# Tuning a minibinder against a DUF6974 protein, variant by variant

The target was a DUF6974 domain-containing protein from Alphaproteobacteria, and the sequence used may represent one domain of it.

Target sequence: MKKSKLINYTTQDFVSEKELELKLFRWNNIKDKYIPKLKANGILRMVTTKVWNKEGVSRLGYLFEYEDDKAYQKCQPIFQEIERIEKEDQLIKNFGNRGVVLEEYDFRND

Starting minibinder, 77 residues: ESLAERHAKMFLRLSEGMTPKEARRLLKQLINDAKFQAEINADEADEELEREKKETIAVLERLFGEFLPEYRRRHGQ

The site on the target comprised a helical stretch from K18 to Y34 and a second from E81 to E86, which continued into a loop through Q90. It mixed hydrophobic side chains with many charged and polar ones.

All structures and outcomes described here were computational predictions, and none was verified by experiment. Each variant was built on the running best and compared with it. That role first fell to the starting design, which could not be placed on the target with confidence.

## 1. M10→L/R13→Y

With M10→L/R13→Y on the binder, predicted binding went down against the running best. Both changes lay in the binder's first helix, where one introduced a branched side chain and the other traded a positive charge for an aromatic ring. Neither design had a reliable pose, so contacts could not explain the decline, and the pair was dropped.

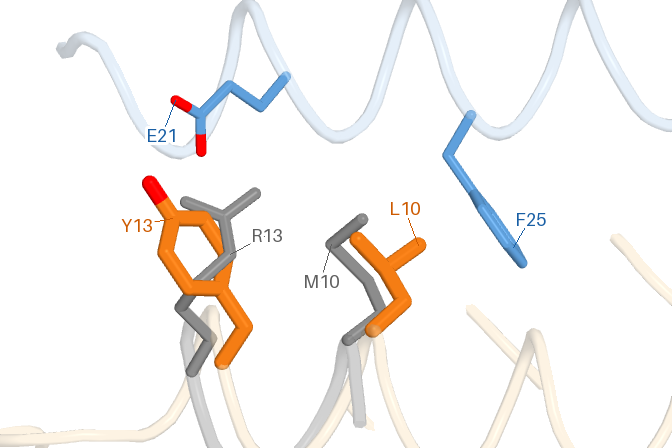
M10→L/R13→Y is shown with target E21 and F25, with old side chains in gray, new ones in orange and target residues in blue. The close-ups each come from a single predicted structure, whose polar contacts are dashed; some don't hold up in repeat predictions, and the text doesn't count them.

## 2. L14→E

The outcome of L14→E was a predicted loss of binding to the target. The change put a negative charge in place of a hydrophobic side chain on the first helix. The binder's placement remained uncertain, leaving no particular contact to blame, and L14 stayed.

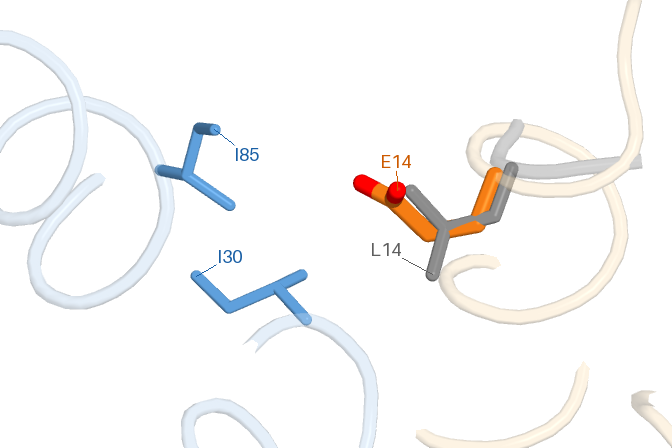
L14→E appears with target I30 and I85, with the earlier binder superimposed on the variant's pose.

## 3. D33→Y

What D33→Y did to modelled binding was weaken it. A short acidic side chain in the binder's second helix became a bulky aromatic one. Without a trustworthy pose for either design, the structural cause stayed unknown, and the starting design remained the running best.

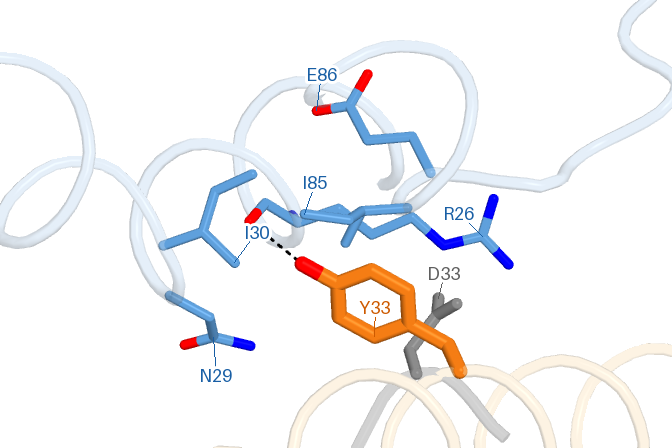
D33→Y is drawn among target R26, N29, I30, I85 and E86.

## 4. N32→H

For the N32→H variant, the predicted strength of binding stayed about the same. Asparagine and histidine are both polar and can both form hydrogen bonds, which may have made them interchangeable at this second-helix position. The pose was still unresolved, and the change was not kept.

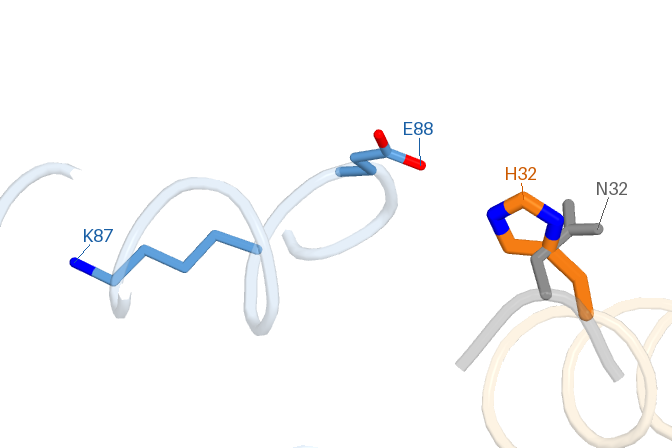
N32→H is shown with target K87 and E88.

## 5. D33→S

With D33→S on the binder, computed binding went up against the running best. The binder now took a defined position, with S33 of its second helix resting against target R26.

Aspartate might seem the natural partner for arginine, but a charged group pays heavily for losing its surrounding water. Since tyrosine had also fared poorly, a reasonable inference was that this spot suited something both small and neutral. D33→S was carried forward.

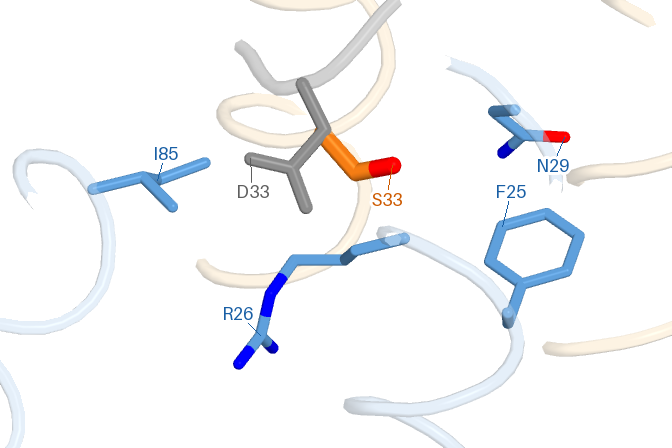
D33→S appears with target F25, R26, N29 and I85.

## 6. R25→K/F36→Q

The outcome of R25→K/F36→Q was a large loss of predicted binding. On the binder's second helix, R25 had formed a salt bridge with target E19, while F36 had nestled against target I30, R84 and I85. The variant could no longer be placed reliably.

Lysine kept the positive charge, whereas glutamine offered a polar amide where a hydrophobic ring had met two isoleucines. That made F36→Q the likelier cause on chemical grounds, although neither change was tested alone. Both were discarded.

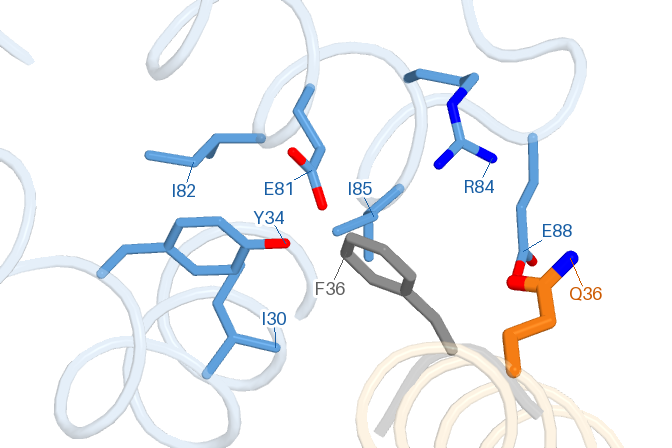
F36→Q is drawn with target I30, Y34, E81, I82, R84, I85 and E88.

## 7. Q37→Y

What Q37→Y did to predicted binding was strengthen it greatly. This second-helix position lay against target N29 both before and after the change, so no new partner accounted for the gain. Tyrosine's broad, rigid ring may have covered that surface better than flexible glutamine did. Q37→Y joined D33→S in the running best.

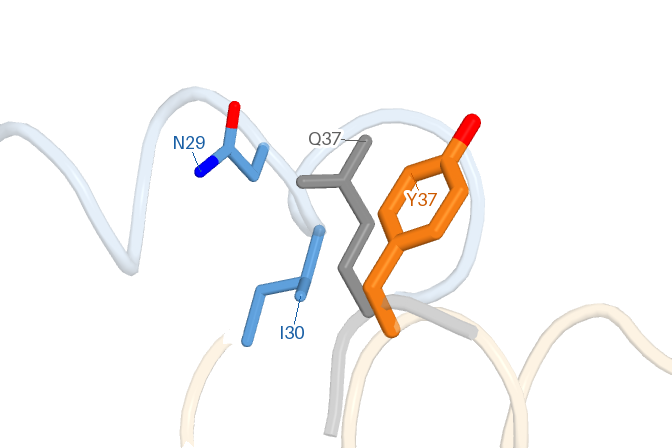
Q37→Y is shown with target N29 and I30.

## 8. Y37→S

For the Y37→S variant, the computed strength of binding shrank. Where tyrosine had pressed against target N29, serine only grazed N29 and I30. Binder N41 gained a hydrogen bond to the backbone of target N29, but binder L14 lost its contact with target E21, and a backbone hydrogen bond between binder I40 and target K33 disappeared.

The result supported the idea that position 37 benefited from the surface of a ring. Y37 was retained.

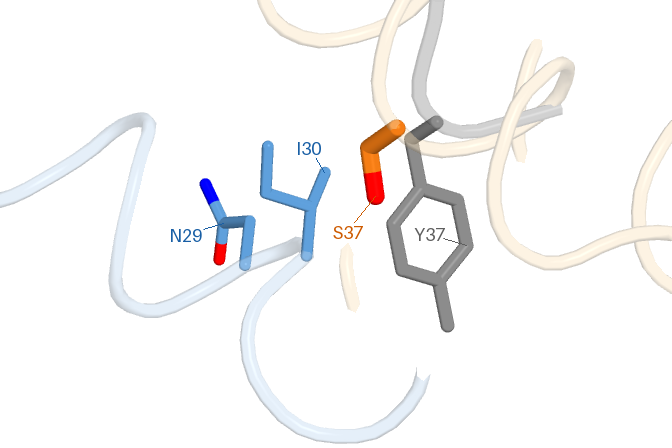
Y37→S appears with target N29 and I30.

## 9. I40→W

With I40→W on the binder, predicted binding fell far below that of the running best. I40, on the second helix, had packed against target I30, K33 and Y34. Tryptophan kept the backbone hydrogen bond to target K33, but its packing shifted to target Y34 and E81.

The large indole probably could not occupy the space that isoleucine had filled beside target I30. A new hydrogen bond from binder N32 to target E88 did not compensate, and I40 stayed.

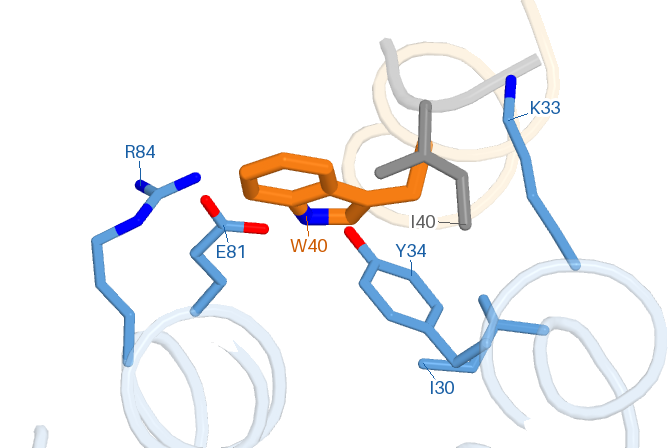
I40→W is drawn among target I30, K33, Y34, E81 and R84.

## 10. L30→W

The outcome of L30→W was a steep loss of modelled binding. From the second helix, L30 had leaned on the ring of target F25, and with tryptophan there the binder had no dependable pose. Both side chains are hydrophobic, so size and shape were the more plausible problem. The running best kept L30.

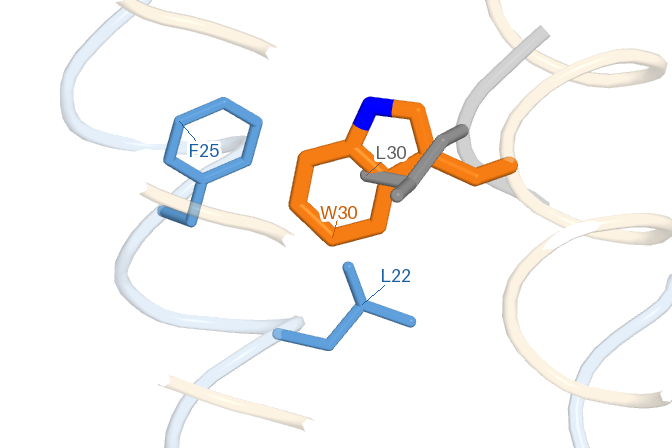
L30→W is shown with target L22 and F25, with the variant superimposed on the earlier design's pose.

## 11. S33→W

What S33→W did to computed binding was weaken it severely. In the running best, S33 only brushed target F25, R26, N29 and I85, whereas tryptophan packed against R26. Binder L14 and L26 picked up contacts with target L22, and L14 parted from target E21.

Light contact can look like room to grow, but here the serine may simply have let the helices approach closely. S33 was kept.

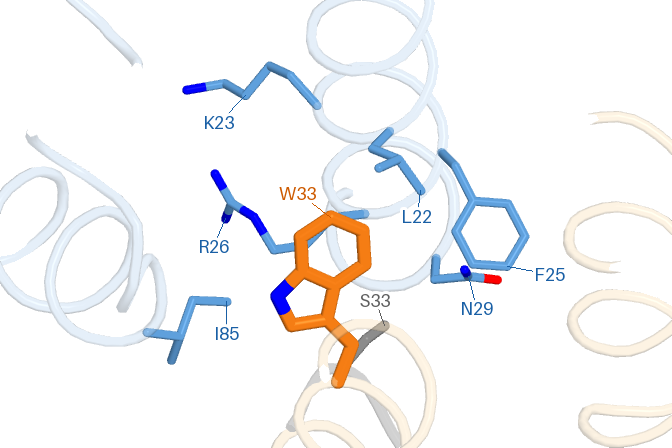
S33→W appears with target L22, K23, F25, R26, N29 and I85.

## 12. S33→M/I40→F

For the S33→M/I40→F variant, the predicted strength of binding shrank sharply. Methionine reached target L22, F25 and R26, while phenylalanine kept the partners of isoleucine and added target I85. Binder L14 and M18 also gained packing against target L22 and K18, respectively.

However, binder R6 lost its hydrogen bond to target N29, and binder Q29 lost both its hydrogen bond to target E19 and its packing against target L22. The added bulk may have shifted the binder, though the blame could not be divided between the changes. Neither was kept.

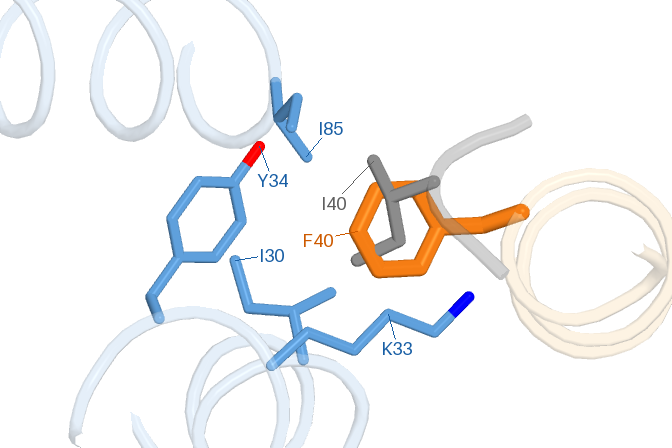
I40→F is drawn with target I30, K33, Y34 and I85.

## 13. R25→K/K28→N

With R25→K/K28→N on the binder, modelled binding went down against the running best. By this stage binder R25 was hydrogen-bonded to the backbone of target D89, and lysine made only glancing contact with target E19 and D89. Position 28, also on the second helix, had no lasting target contact as either lysine or asparagine.

Arginine's longer reach may have mattered, but an effect of asparagine on helix stability or charge could not be excluded. The pair was set aside.

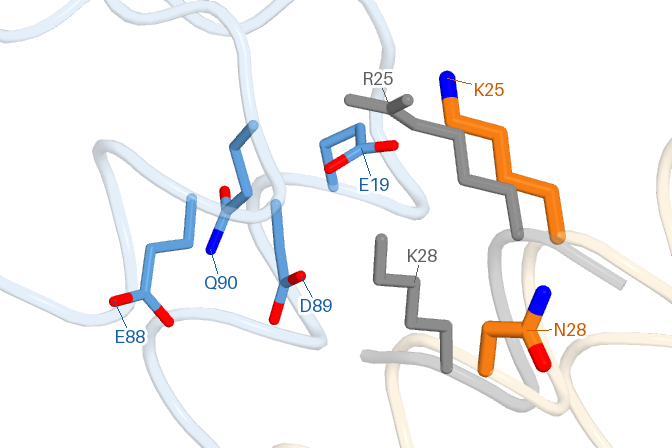
R25→K/K28→N is shown with target E19, E88, D89 and Q90.

## 14. H7→Y

The outcome of H7→Y was a loss of predicted binding. Tyrosine preserved this first-helix position's packing against target F25 and added a hydrogen bond to target N29. The contacts therefore did not explain the decline, a reminder that an extra hydrogen bond need not be a net benefit. H7 remained.

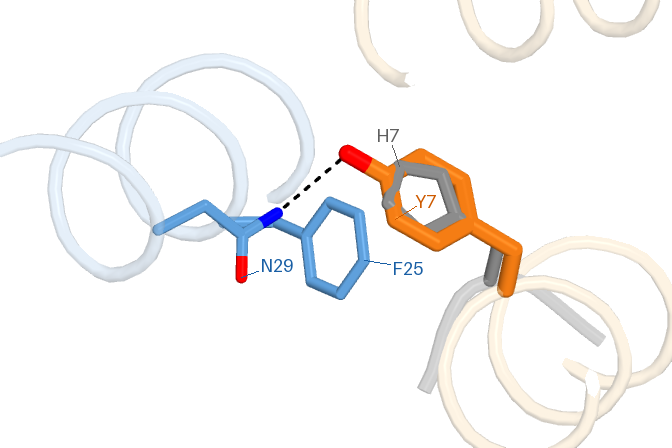
H7→Y appears with target F25 and N29.

## 15. L14→N

What L14→N did to computed binding was weaken it drastically. Binder L14 had lain against target K18 and E21 and made a backbone hydrogen bond to K18. With asparagine, the binder's placement became uncertain.

Lysine and glutamate have hydrocarbon stems that a leucine can cover. A need for hydrophobic character at position 14 would fit both this result and the earlier one with glutamate. L14 was retained.

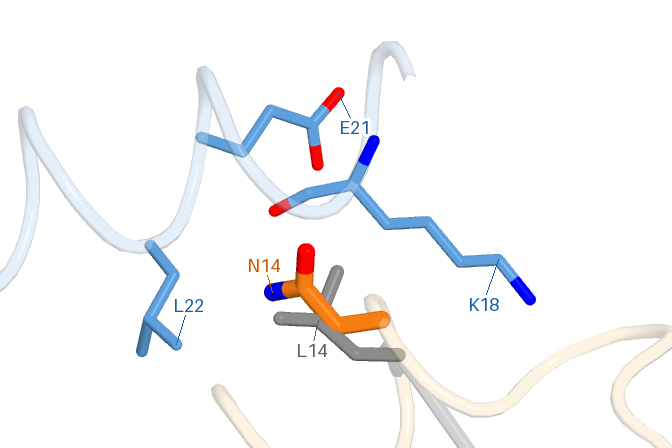
L14→N is drawn with target K18, E21 and L22, with the variant overlaid on the earlier design's pose.

## 16. M10→A/D46→P

For the M10→A/D46→P variant, the predicted strength of binding grew. Alanine on the first helix still touched target F25, as methionine had. Position 46, in the third helix, made no steady contact with the target before or after. Elsewhere, binder L14 and L26 gained packing against target L22, and binder Q29 against target E88.

Alanine may have let the binder settle closer, or proline may have altered its backbone, but the two effects were not separated. Both changes were carried forward.

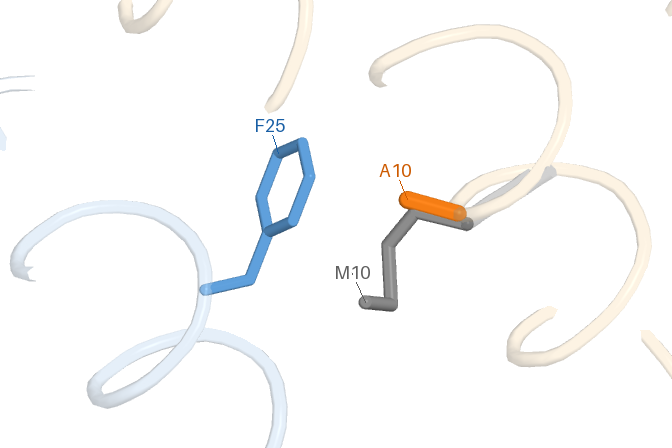
M10→A is shown with target F25.

## The resulting design and what the target wants

The best design overall was variant 16, which carried M10→A/D33→S/Q37→Y/D46→P. Its predicted binding was far better than that of the start, and its interface was modelled with confidence.

Final sequence: ESLAERHAKAFLRLSEGMTPKEARRLLKQLINSAKFYAEINADEAPEELEREKKETIAVLERLFGEFLPEYRRRHGQ

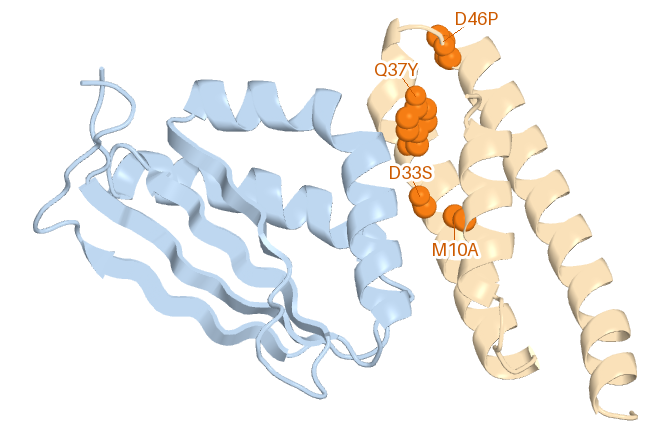
The whole final complex is shown with the target in pale blue, the binder in pale orange and the side chains that differ from the start as orange spheres.

The predictions favored a binder that covered two hydrophobic patches. Binder R6, H7, A10, L14, L26 and L30 gathered around target L22 and F25, while binder F36 and I40 together covered target I30, Y34 and I85. Polar contacts bordered these patches. Binder R13 and E39 formed salt bridges with target E21 and R84, respectively. Hydrogen bonds linked binder R6 to target N29, binder Q29 to target E19 and D89, and binder N32 to the backbone of target R84 and I85.

The clearest predicted preferences on the binder were tyrosine at 37, against target N29, and a small neutral residue at 33, against target R26. Medium-sized hydrophobic side chains were favored at 14, 30 and 40, and histidine over tyrosine at 7. Support for binder A10, R25, F36 and P46 was less direct, because it came only from paired changes. The predictions argued against polar residues at 14 and added bulk at 30, 33 or 40, even where a larger side chain appeared to touch more of the target.